# Designing a minibinder against a Caulobacter DUF2190 domain

The chemical problem at this site was to cover a shallow, largely nonpolar surface while accommodating the charges around it. The target, a DUF2190 domain-containing protein from Caulobacter, presented an N-terminal helix rich in alanine and leucine, flanked by loops and strands carrying acidic and basic side chains.

Target sequence: MTIYSEARAAAIRLLAPVGSNPDAAGQVATLTYQPAGVYDPTTGGVTSPAPVVQTISGVEKAIKVDRVNGTTILAGDSEFVMSPVTTSGADVQLPDDLPLQATLELADGTVKAVVGPLQPKRPAGLLISATLQLRGAS

Starting binder, an 83-residue minibinder: SKKEVFKEMVEVIENLQENKEEMSDEEFREELKDEFEEVFDENGGFFAILRKVFIKALKSDVSPEDFDEFLDIMKEILEYIAN

Backbone model:
């Protein structure tokens, strides 16, 4: 048993949806991403898998002004620190590559683009949390 | 309140990290242990899971690098939920 398995248990409890346990601080959100297309040598074309849709939980925080650089981090960007499990308790499926065309729908119905590289915290191969950089459409 | 306890834990971590170069790894962990035990004792049993996680980590044989990574991960989570 590593200290990272204890950190994961704490992250699951703290980032769970508010109301699901006494310590939970998270909001429910819906993560959608489009997996990479698959080449089909029979047709010579690319077959697109169905989008992956997962109900997750976590906490959003505005990015501090001193981190804004005008290129990769824009004013108004936020970060969402997500639990390593879905709201049903299954391991979150995160792609090996950065997700393209990924979105996060927040609890209030606001939909934001997931931008930049995915930032998993996966010490020793154990996912403890991941951070999504979010950018509003407007 | 719970948010105030989380903020205090983050502050303890940050203050000790600022002075980390002036401490051995053993001194750093012992100071952190003393500060966290004070925070947990002042706030009763509502944080039993967090107490368990931090005290177990502080008593572990993990490398300084693994302990630092554990602290950084936990600090980030606590910081986000405290606001």
């Amino acid at each position: 048993m590593t200290i990272y398995s204890e950190a994961r248990a704490a992250a699951i409890r703290l980032l769970a949806p508010v109301g699901s346990n006494p310590d939970a601080a998270g909001q429910v959100a819906t993560l959608t991403y489009q997996p990479a297309g698959v080449y089909d040598p029979t047709t010579g074309g690319v077959t697109s898998p169905a989008p992956v849709v997962q109900t997750i939980s976590g906490v959003e925080k505005a990015i501090k002004v001193d981190r804004v650089n005008g290129t990769t981090i824009l004013a108004g960007d936020s970060e969402f620190v997500m639990s390593p499990v879905t709201t049903s308790g299954a391991d979150v499926q995160l792609p090996d590559d950065l997700p393209l065309q990924a979105t996060l729908e927040l609890a209030d119905g606001t939909v934001k683009a997931v931008v930049g590289p995915l930032q998993p915290k996966r010490p020793a191969g154990l996912l403890i949390s991941a951070t999504l950089q979010l950018r509003g459409a407007s | 309140s719970k948010k105030e306890v989380f903020k205090e834990m983050v502050e303890v971590i940050e203050n000790l990290q600022e002075n980390k170069e002036e401490m051995s790894d053993e001194e750093f962990r012992e100071e952190l242990k003393d500060e966290f035990e004070e925070v947990f004792d002042e706030n009763g049993g509502f944080f039993a899971i967090l107490r368990k996680v931090f005290i177990k980590a502080l008593k572990s044989d993990v490398s300084p690098e693994d302990f630092d990574e554990f602290l950084d991960i936990m600090k980030e989570i606590l910081e986000y939920i405290a606001n």

All structures and effects came from comparing computed models, and none was measured. Each candidate carried edits to the binder and was judged against the incumbent, the best design up to that point.

At the start, binder helices 3 and 4 lay against the target helix from Ile3 to Leu15. Helix 4 also reached target Lys121, Pro123 and Ile128, and ended beside target Lys61.

## Helix 4 and its neighbours

Provided p.Asp66Gly and p.Glu69Gln were both present, the binder's hold on the target was predicted to stay about the same. Early in helix 4, Asp66 had touched target Tyr4 and hydrogen-bonded to it through both side chain and backbone. Glycine kept just the backbone bond, while Gln69 settled against target Pro123, which Glu69 had only grazed. The Asp66 side chain therefore seemed dispensable, at least in this pairing. The starting design remained the incumbent.

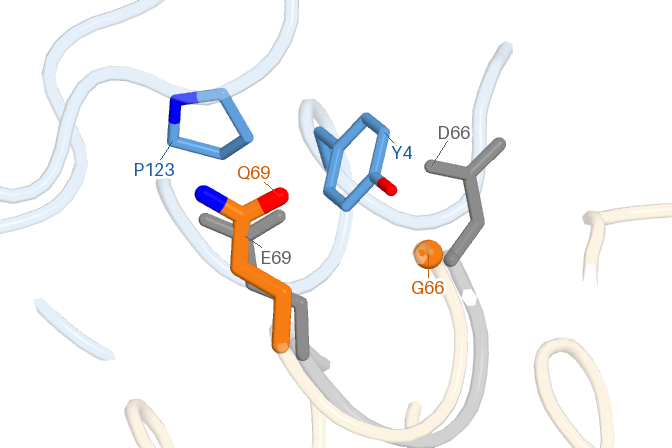
Binder edits p.Asp66Gly and p.Glu69Gln beside target Tyr4 and Pro123, with old side chains in gray, new ones in orange and target residues in blue. Only one of the repeated predictions is pictured each time, with dashes for its possible hydrogen bonds; the description keeps to bonds found in a majority of the models.

The pair p.Ile49Lys and p.Asp66Glu was binding-neutral in the prediction. In helix 3, Lys49 rested against target Arg13 as isoleucine had, despite the like charge. Glu66 still touched target Tyr4 but lost the hydrogen bonds, and binder Glu69 formed one instead, which may have compensated. Neither edit was kept.

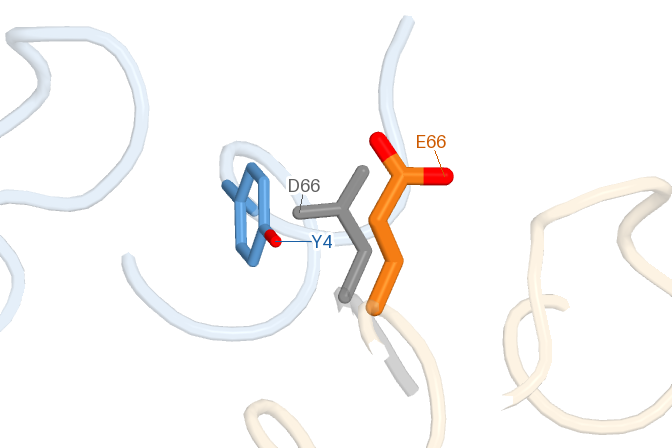
Binder edit p.Asp66Glu beside target Tyr4.

Consider p.Val62Ser with p.Tyr80Thr. Relative to the incumbent, predicted affinity was raised. Ser62, in the loop before helix 4, kept valine's contact with target Ile3. Thr80 gave up tyrosine's contact and hydrogen bond with target Glu79, stayed against target Lys61 and Val81, and added target Val59. Binder Phe6, Phe67 and Met74 also gained contacts along the target helix. The smaller residues may have let the binder seat more closely, though neither could be credited alone. Both were carried forward.

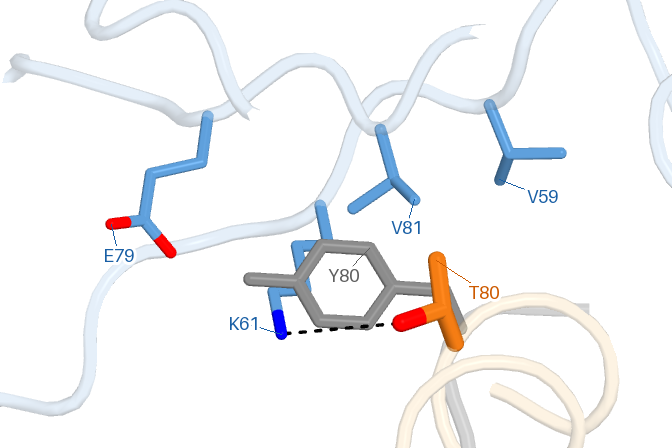
Binder edit p.Tyr80Thr with target Val59, Lys61, Glu79 and Val81.

According to the prediction, p.Asp66Tyr with p.Phe70His made the binder worse at holding the target. Tyr66 touched target Tyr4 without hydrogen bonding. His70 kept target Ile3 and Ala7 and exchanged Glu6 for Tyr4, Pro123 and Ile128, while the salt bridge from binder Glu76 to target Lys121 disappeared. A polar imidazole may have been costly to bury in these largely nonpolar surroundings. The incumbent stayed.

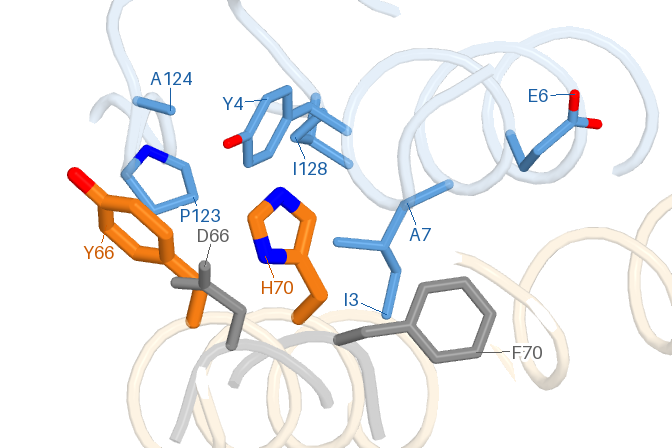
Binder edits p.Phe70His and p.Asp66Tyr with target Ile3, Tyr4, Glu6, Ala7, Pro123, Ala124 and Ile128.

Should p.Phe46Tyr and p.Ile77Val be made, recognition of the target was expected to continue essentially unaltered. Loop position 46 only skimmed target Pro22 and Asp23 with either ring. In helix 4, Val77 lost isoleucine's reach to target Ala11 but retained Leu14 and Leu15, suggesting that a slightly shorter aliphatic side chain sufficed. The edits were set aside.

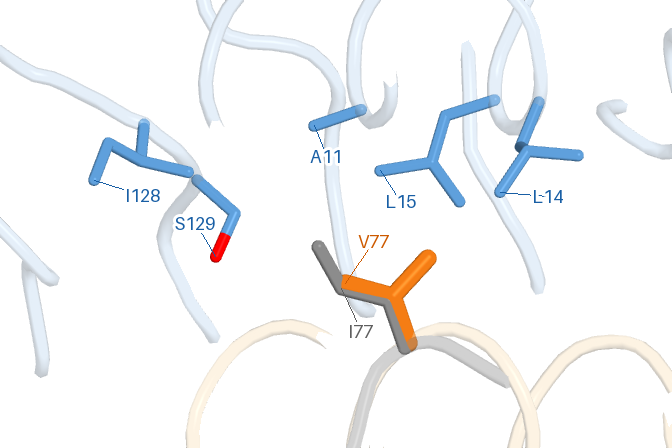
Binder edit p.Ile77Val with target Ala11, Leu14, Leu15, Ile128 and Ser129.

So, the p.Asp66Leu and p.Met74Glu candidate versus the incumbent: the candidate was predicted to bind more weakly. Leu66 touched target Tyr4 but could offer no side-chain hydrogen bond. Met74 had covered target Ala7 and Ala10, whereas Glu74 reached only Ala7, and binder Ile73 lost target Pro123. Alanine methyl groups cannot repay the desolvation of a carboxylate, which made Glu74 the likelier culprit. Neither edit was retained.

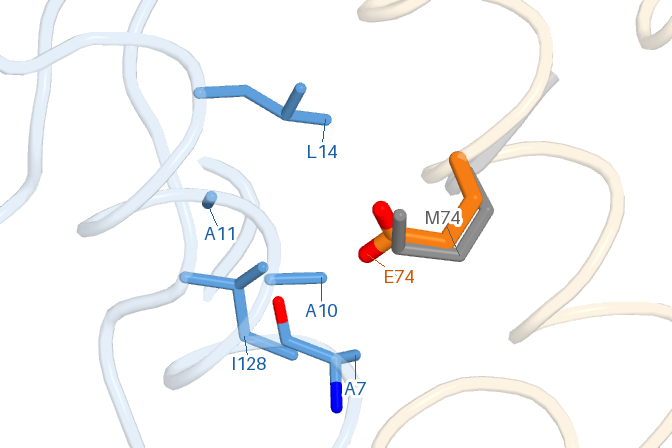
Binder edit p.Met74Glu with target Ala7, Ala10, Ala11, Leu14 and Ile128.

Provided p.Phe70Met and p.Asn83Gln were both present, the binder's hold was predicted to tighten. Met70 kept target Ile3 and Ala7 and traded Glu6 for Tyr4. At the C-terminus, Asn83 had no consistent contact in the incumbent, but the longer Gln83 hydrogen-bonded to the backbone of target Glu60 and lay against target Lys61. Either a flexible nonpolar fit or the added polar anchor could have explained the gain. This candidate became the incumbent.

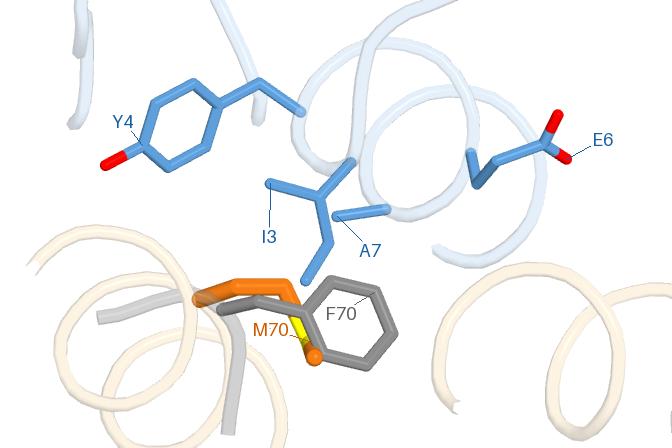
Binder edit p.Phe70Met with target Ile3, Tyr4, Glu6 and Ala7.

The pair p.Phe67Asn and p.Ile77Trp was a large predicted loss for binding. Asn67 abandoned phenylalanine's contact with target Ile3. Trp77 spread onto target Ala7 and Ala10, keeping Ala11 and Leu14 but losing Leu15. Binder Phe6 and Leu50 both came off target Leu14, and binder Lys2 lost its hydrogen bond to the backbone of target Pro22. The indole may have propped the surfaces apart, although the lost phenyl ring could also have mattered. Both edits were dropped.

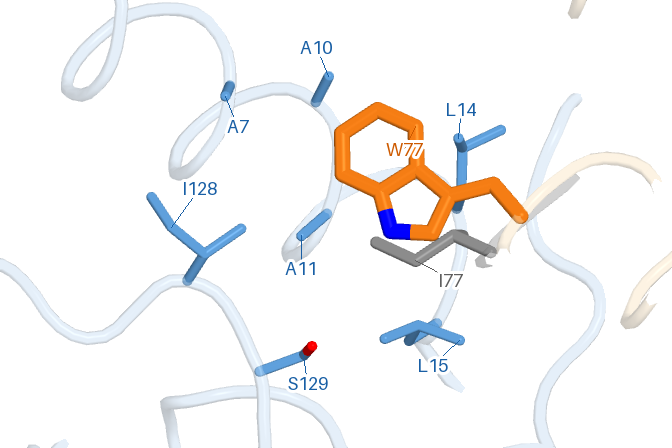
Binder edit p.Ile77Trp with target Ala7, Ala10, Ala11, Leu14, Leu15, Ile128 and Ser129.

Consider p.Met74His with p.Ile81Tyr. Relative to the incumbent, predicted affinity was sharply lowered. His74, like glutamate before it, kept target Ala7 but lost Ala10. Near the end of helix 4, Tyr81 kept target Ala25 but lost Leu14, which binder Phe6 also left. Polarity at 74 and bulk at 81 were both plausible causes, and the incumbent was unchanged.

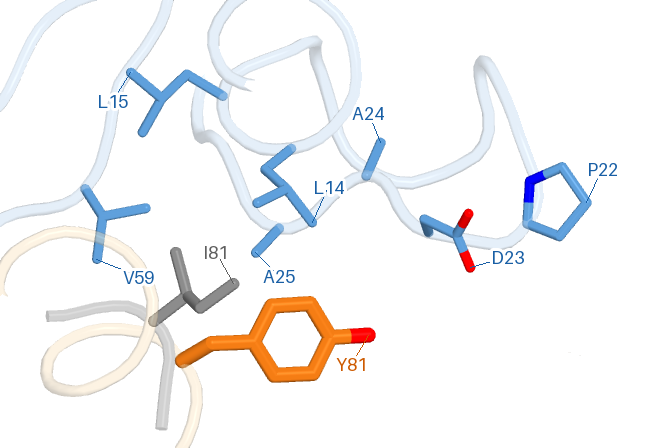
Binder edit p.Ile81Tyr with target Leu14, Leu15, Pro22, Asp23, Ala24, Ala25 and Val59.

## Helix 3, the loops and the rim

According to the prediction, p.Val53Asp with p.Ser60Lys made the binder no better or worse at holding the target. In helix 3, Asp53 exchanged valine's cover of target Ala9 and Ala10 for a salt bridge to target Arg13. Loop residue Ser60 had touched target Ile3. Lys60 extended along target Met1, Thr2 and Ile3, hydrogen-bonding to the Met1 backbone and pairing with target Glu6. The new polar contacts may have been offset by lost nonpolar ones, including that of binder Met70 with target Ala7. The pair was not adopted.

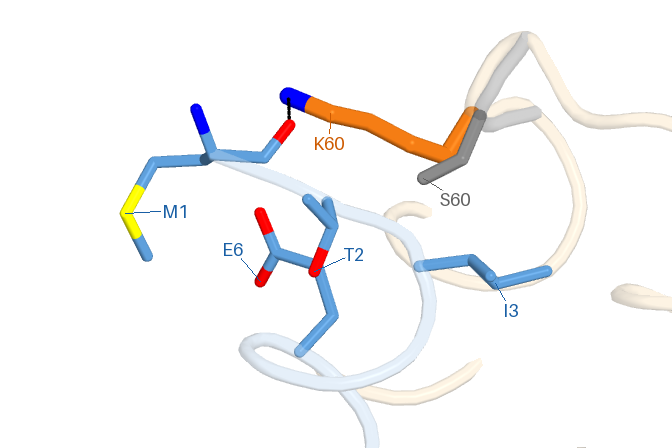
Binder edit p.Ser60Lys with target Met1, Thr2, Ile3 and Glu6.

Should p.Ser60Lys and p.Ile81Val be made, recognition of the target was expected to improve. Lys60 again lay along target Met1, Thr2 and Ile3, this time without the hydrogen bond or salt bridge. Binder Val81 preserved isoleucine's contacts with target Leu14 and Ala25. Wider coverage of the target's N-terminus was a reasonable explanation, though a better fit for valine could not be excluded. Both edits entered the incumbent.

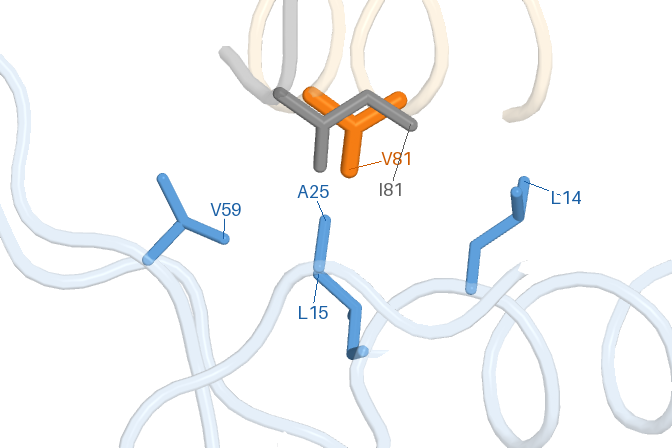
Binder edit p.Ile81Val with target Leu14, Leu15, Ala25 and Val59.

So, the p.Phe47Tyr and p.Val53Asp candidate versus the incumbent: the candidate was modelled as the weaker binder. Loop residue 47 largely withdrew from target Asp23, and Asp53 again traded target Ala9 and Ala10 for Arg13. Aspartate had now cancelled out alongside Lys60 and fallen behind alongside Tyr47, suggesting that its salt bridge was worth less than valine's nonpolar cover. Phe47 and Val53 were retained.

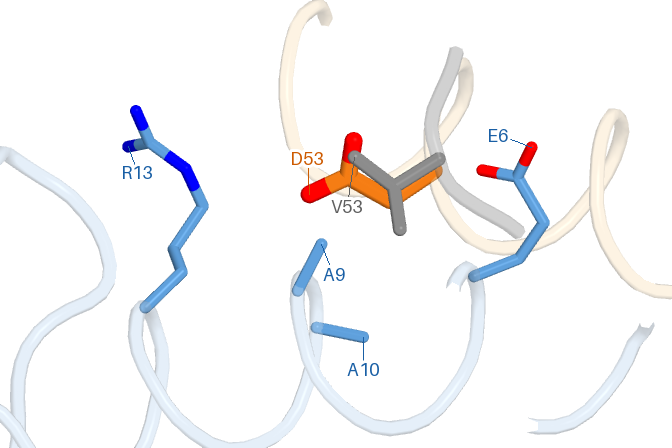
Binder edit p.Val53Asp with target Glu6, Ala9, Ala10 and Arg13.

Provided p.Phe6Tyr and p.Glu38Lys were both present, the predicted hold stayed much as it was. In helix 1, Tyr6 kept the ring against target Leu14 and added a hydrogen bond to the backbone of target Asp23, which perhaps merely replaced one to water. Position 38, in helix 2, had no lasting target contact with either charge. The incumbent stood.

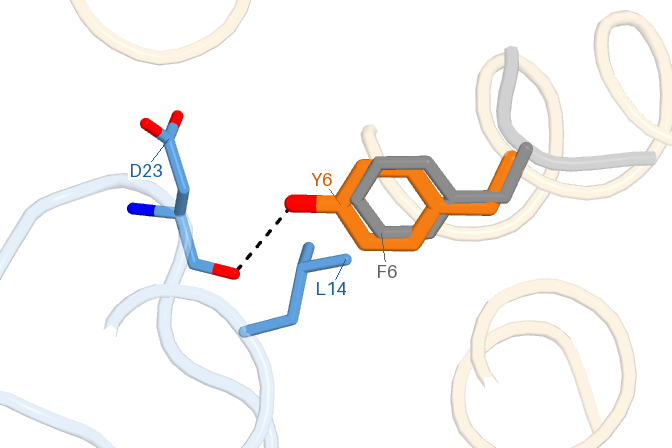
Binder edit p.Phe6Tyr with target Leu14 and Asp23.

## Where helix 4 meets the target's strands

The pair p.Thr80Phe and p.Gln83Asn was predicted to be binding-neutral. Thr80 had touched target Val59 and Val81, and the new ring additionally reached target Lys61, Glu79 and Phe80. Asn83 stayed against target Lys61 but lost the bond to the Glu60 backbone, and binder Glu76 lost its salt bridge to target Lys121. Gains and losses may have balanced, and neither edit was kept.

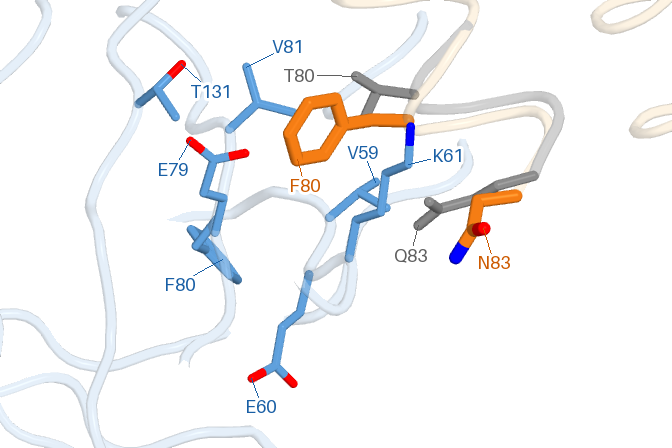
Binder edits p.Thr80Phe and p.Gln83Asn with target Val59, Glu60, Lys61, Glu79, Phe80, Val81 and Thr131.

Consider p.Ile73Arg with p.Thr80Ser. Relative to the incumbent, predicted affinity was lowered. Ile73 had fitted against target Lys121, Pro123 and Ile128. Arg73 kept only Ile128 and brought a positive charge close to Lys121, whose salt bridge to binder Glu76 was lost. Ser80 retained both target valines, so repulsion and poorer packing at 73 seemed the more likely cause. The candidate was discarded.

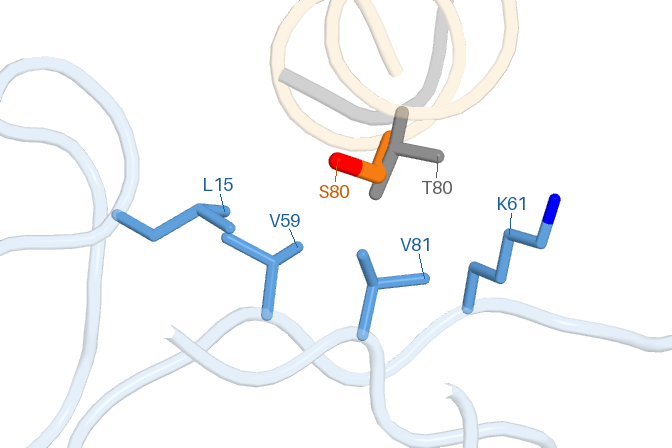
Binder edit p.Thr80Ser with target Leu15, Val59, Lys61 and Val81.

According to the prediction, p.Leu78Met with p.Thr80Ile made the binder far worse at holding the target. Met78 lost leucine's marginal contact with target Leu14, and Ile80 touched the same target valines as threonine. The binder nevertheless shifted on the target: its Phe6 and Leu50 left target Leu14, and its Val53 moved toward target Ile3 and Glu6. The local contacts did not explain this rearrangement. Neither edit was carried forward.

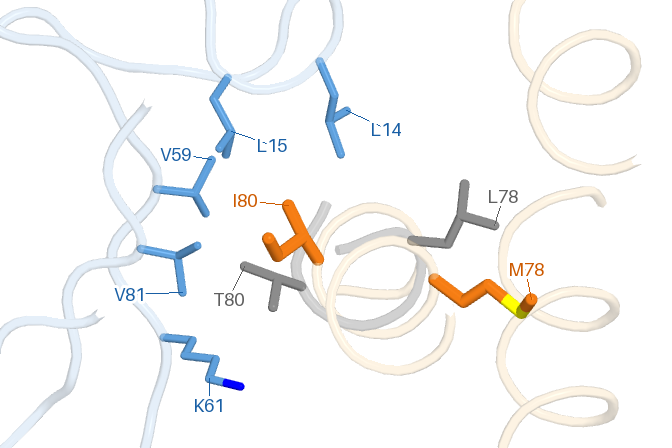
Binder edits p.Thr80Ile and p.Leu78Met with target Leu14, Leu15, Val59, Lys61 and Val81.

## The whole interface

The best design overall combined p.Ser60Lys, p.Val62Ser, p.Phe70Met, p.Tyr80Thr, p.Ile81Val and p.Asn83Gln. It was predicted to bind far better than the starting design, with a confidently modelled interface.

Final binder: SKKEVFKEMVEVIENLQENKEEMSDEEFREELKDEFEEVFDENGGFFAILRKVFIKALKKDSSPEDFDEMLDIMKEILETVAQ

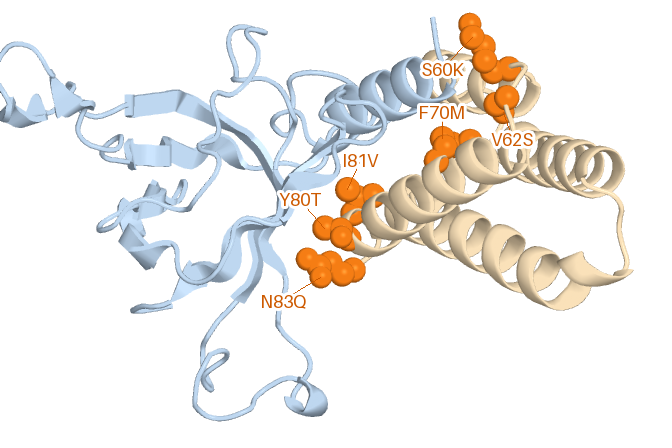
The final complex, with the target in pale blue, the binder in pale orange and side chains that differ from the start as orange spheres.

The predictions favored continuous nonpolar cover of the target helix. Target Leu14 appeared central, surrounded by binder Phe6, Leu50, Phe54, Ile77 and Val81, and every large loss involved Phe6 leaving it. Binder Val53 and Met74 covered the target's alanines, Phe67 and Met70 met target Ile3, and Ile73 lay against target Pro123 and Ile128. Medium or small aliphatic side chains suited binder positions 77 and 81.

At the edges, the favored design placed a long Lys60 along the target's N-terminus, Ser62 beside target Ile3, Glu76 against target Lys121 and Gln83 at the target Glu60 backbone. Position 80 followed no simple size rule: threonine was retained, and phenylalanine was tolerated alongside Asn83.

Because edits came in pairs, the warnings remained inferences. The predictions argued against charged or polar side chains at binder positions 53, 70 and 74, large aromatics at 77 and 81, a positive charge at 73, and removal of the Phe67 ring. They gave no reason to trade nonpolar cover of this target for an extra salt bridge.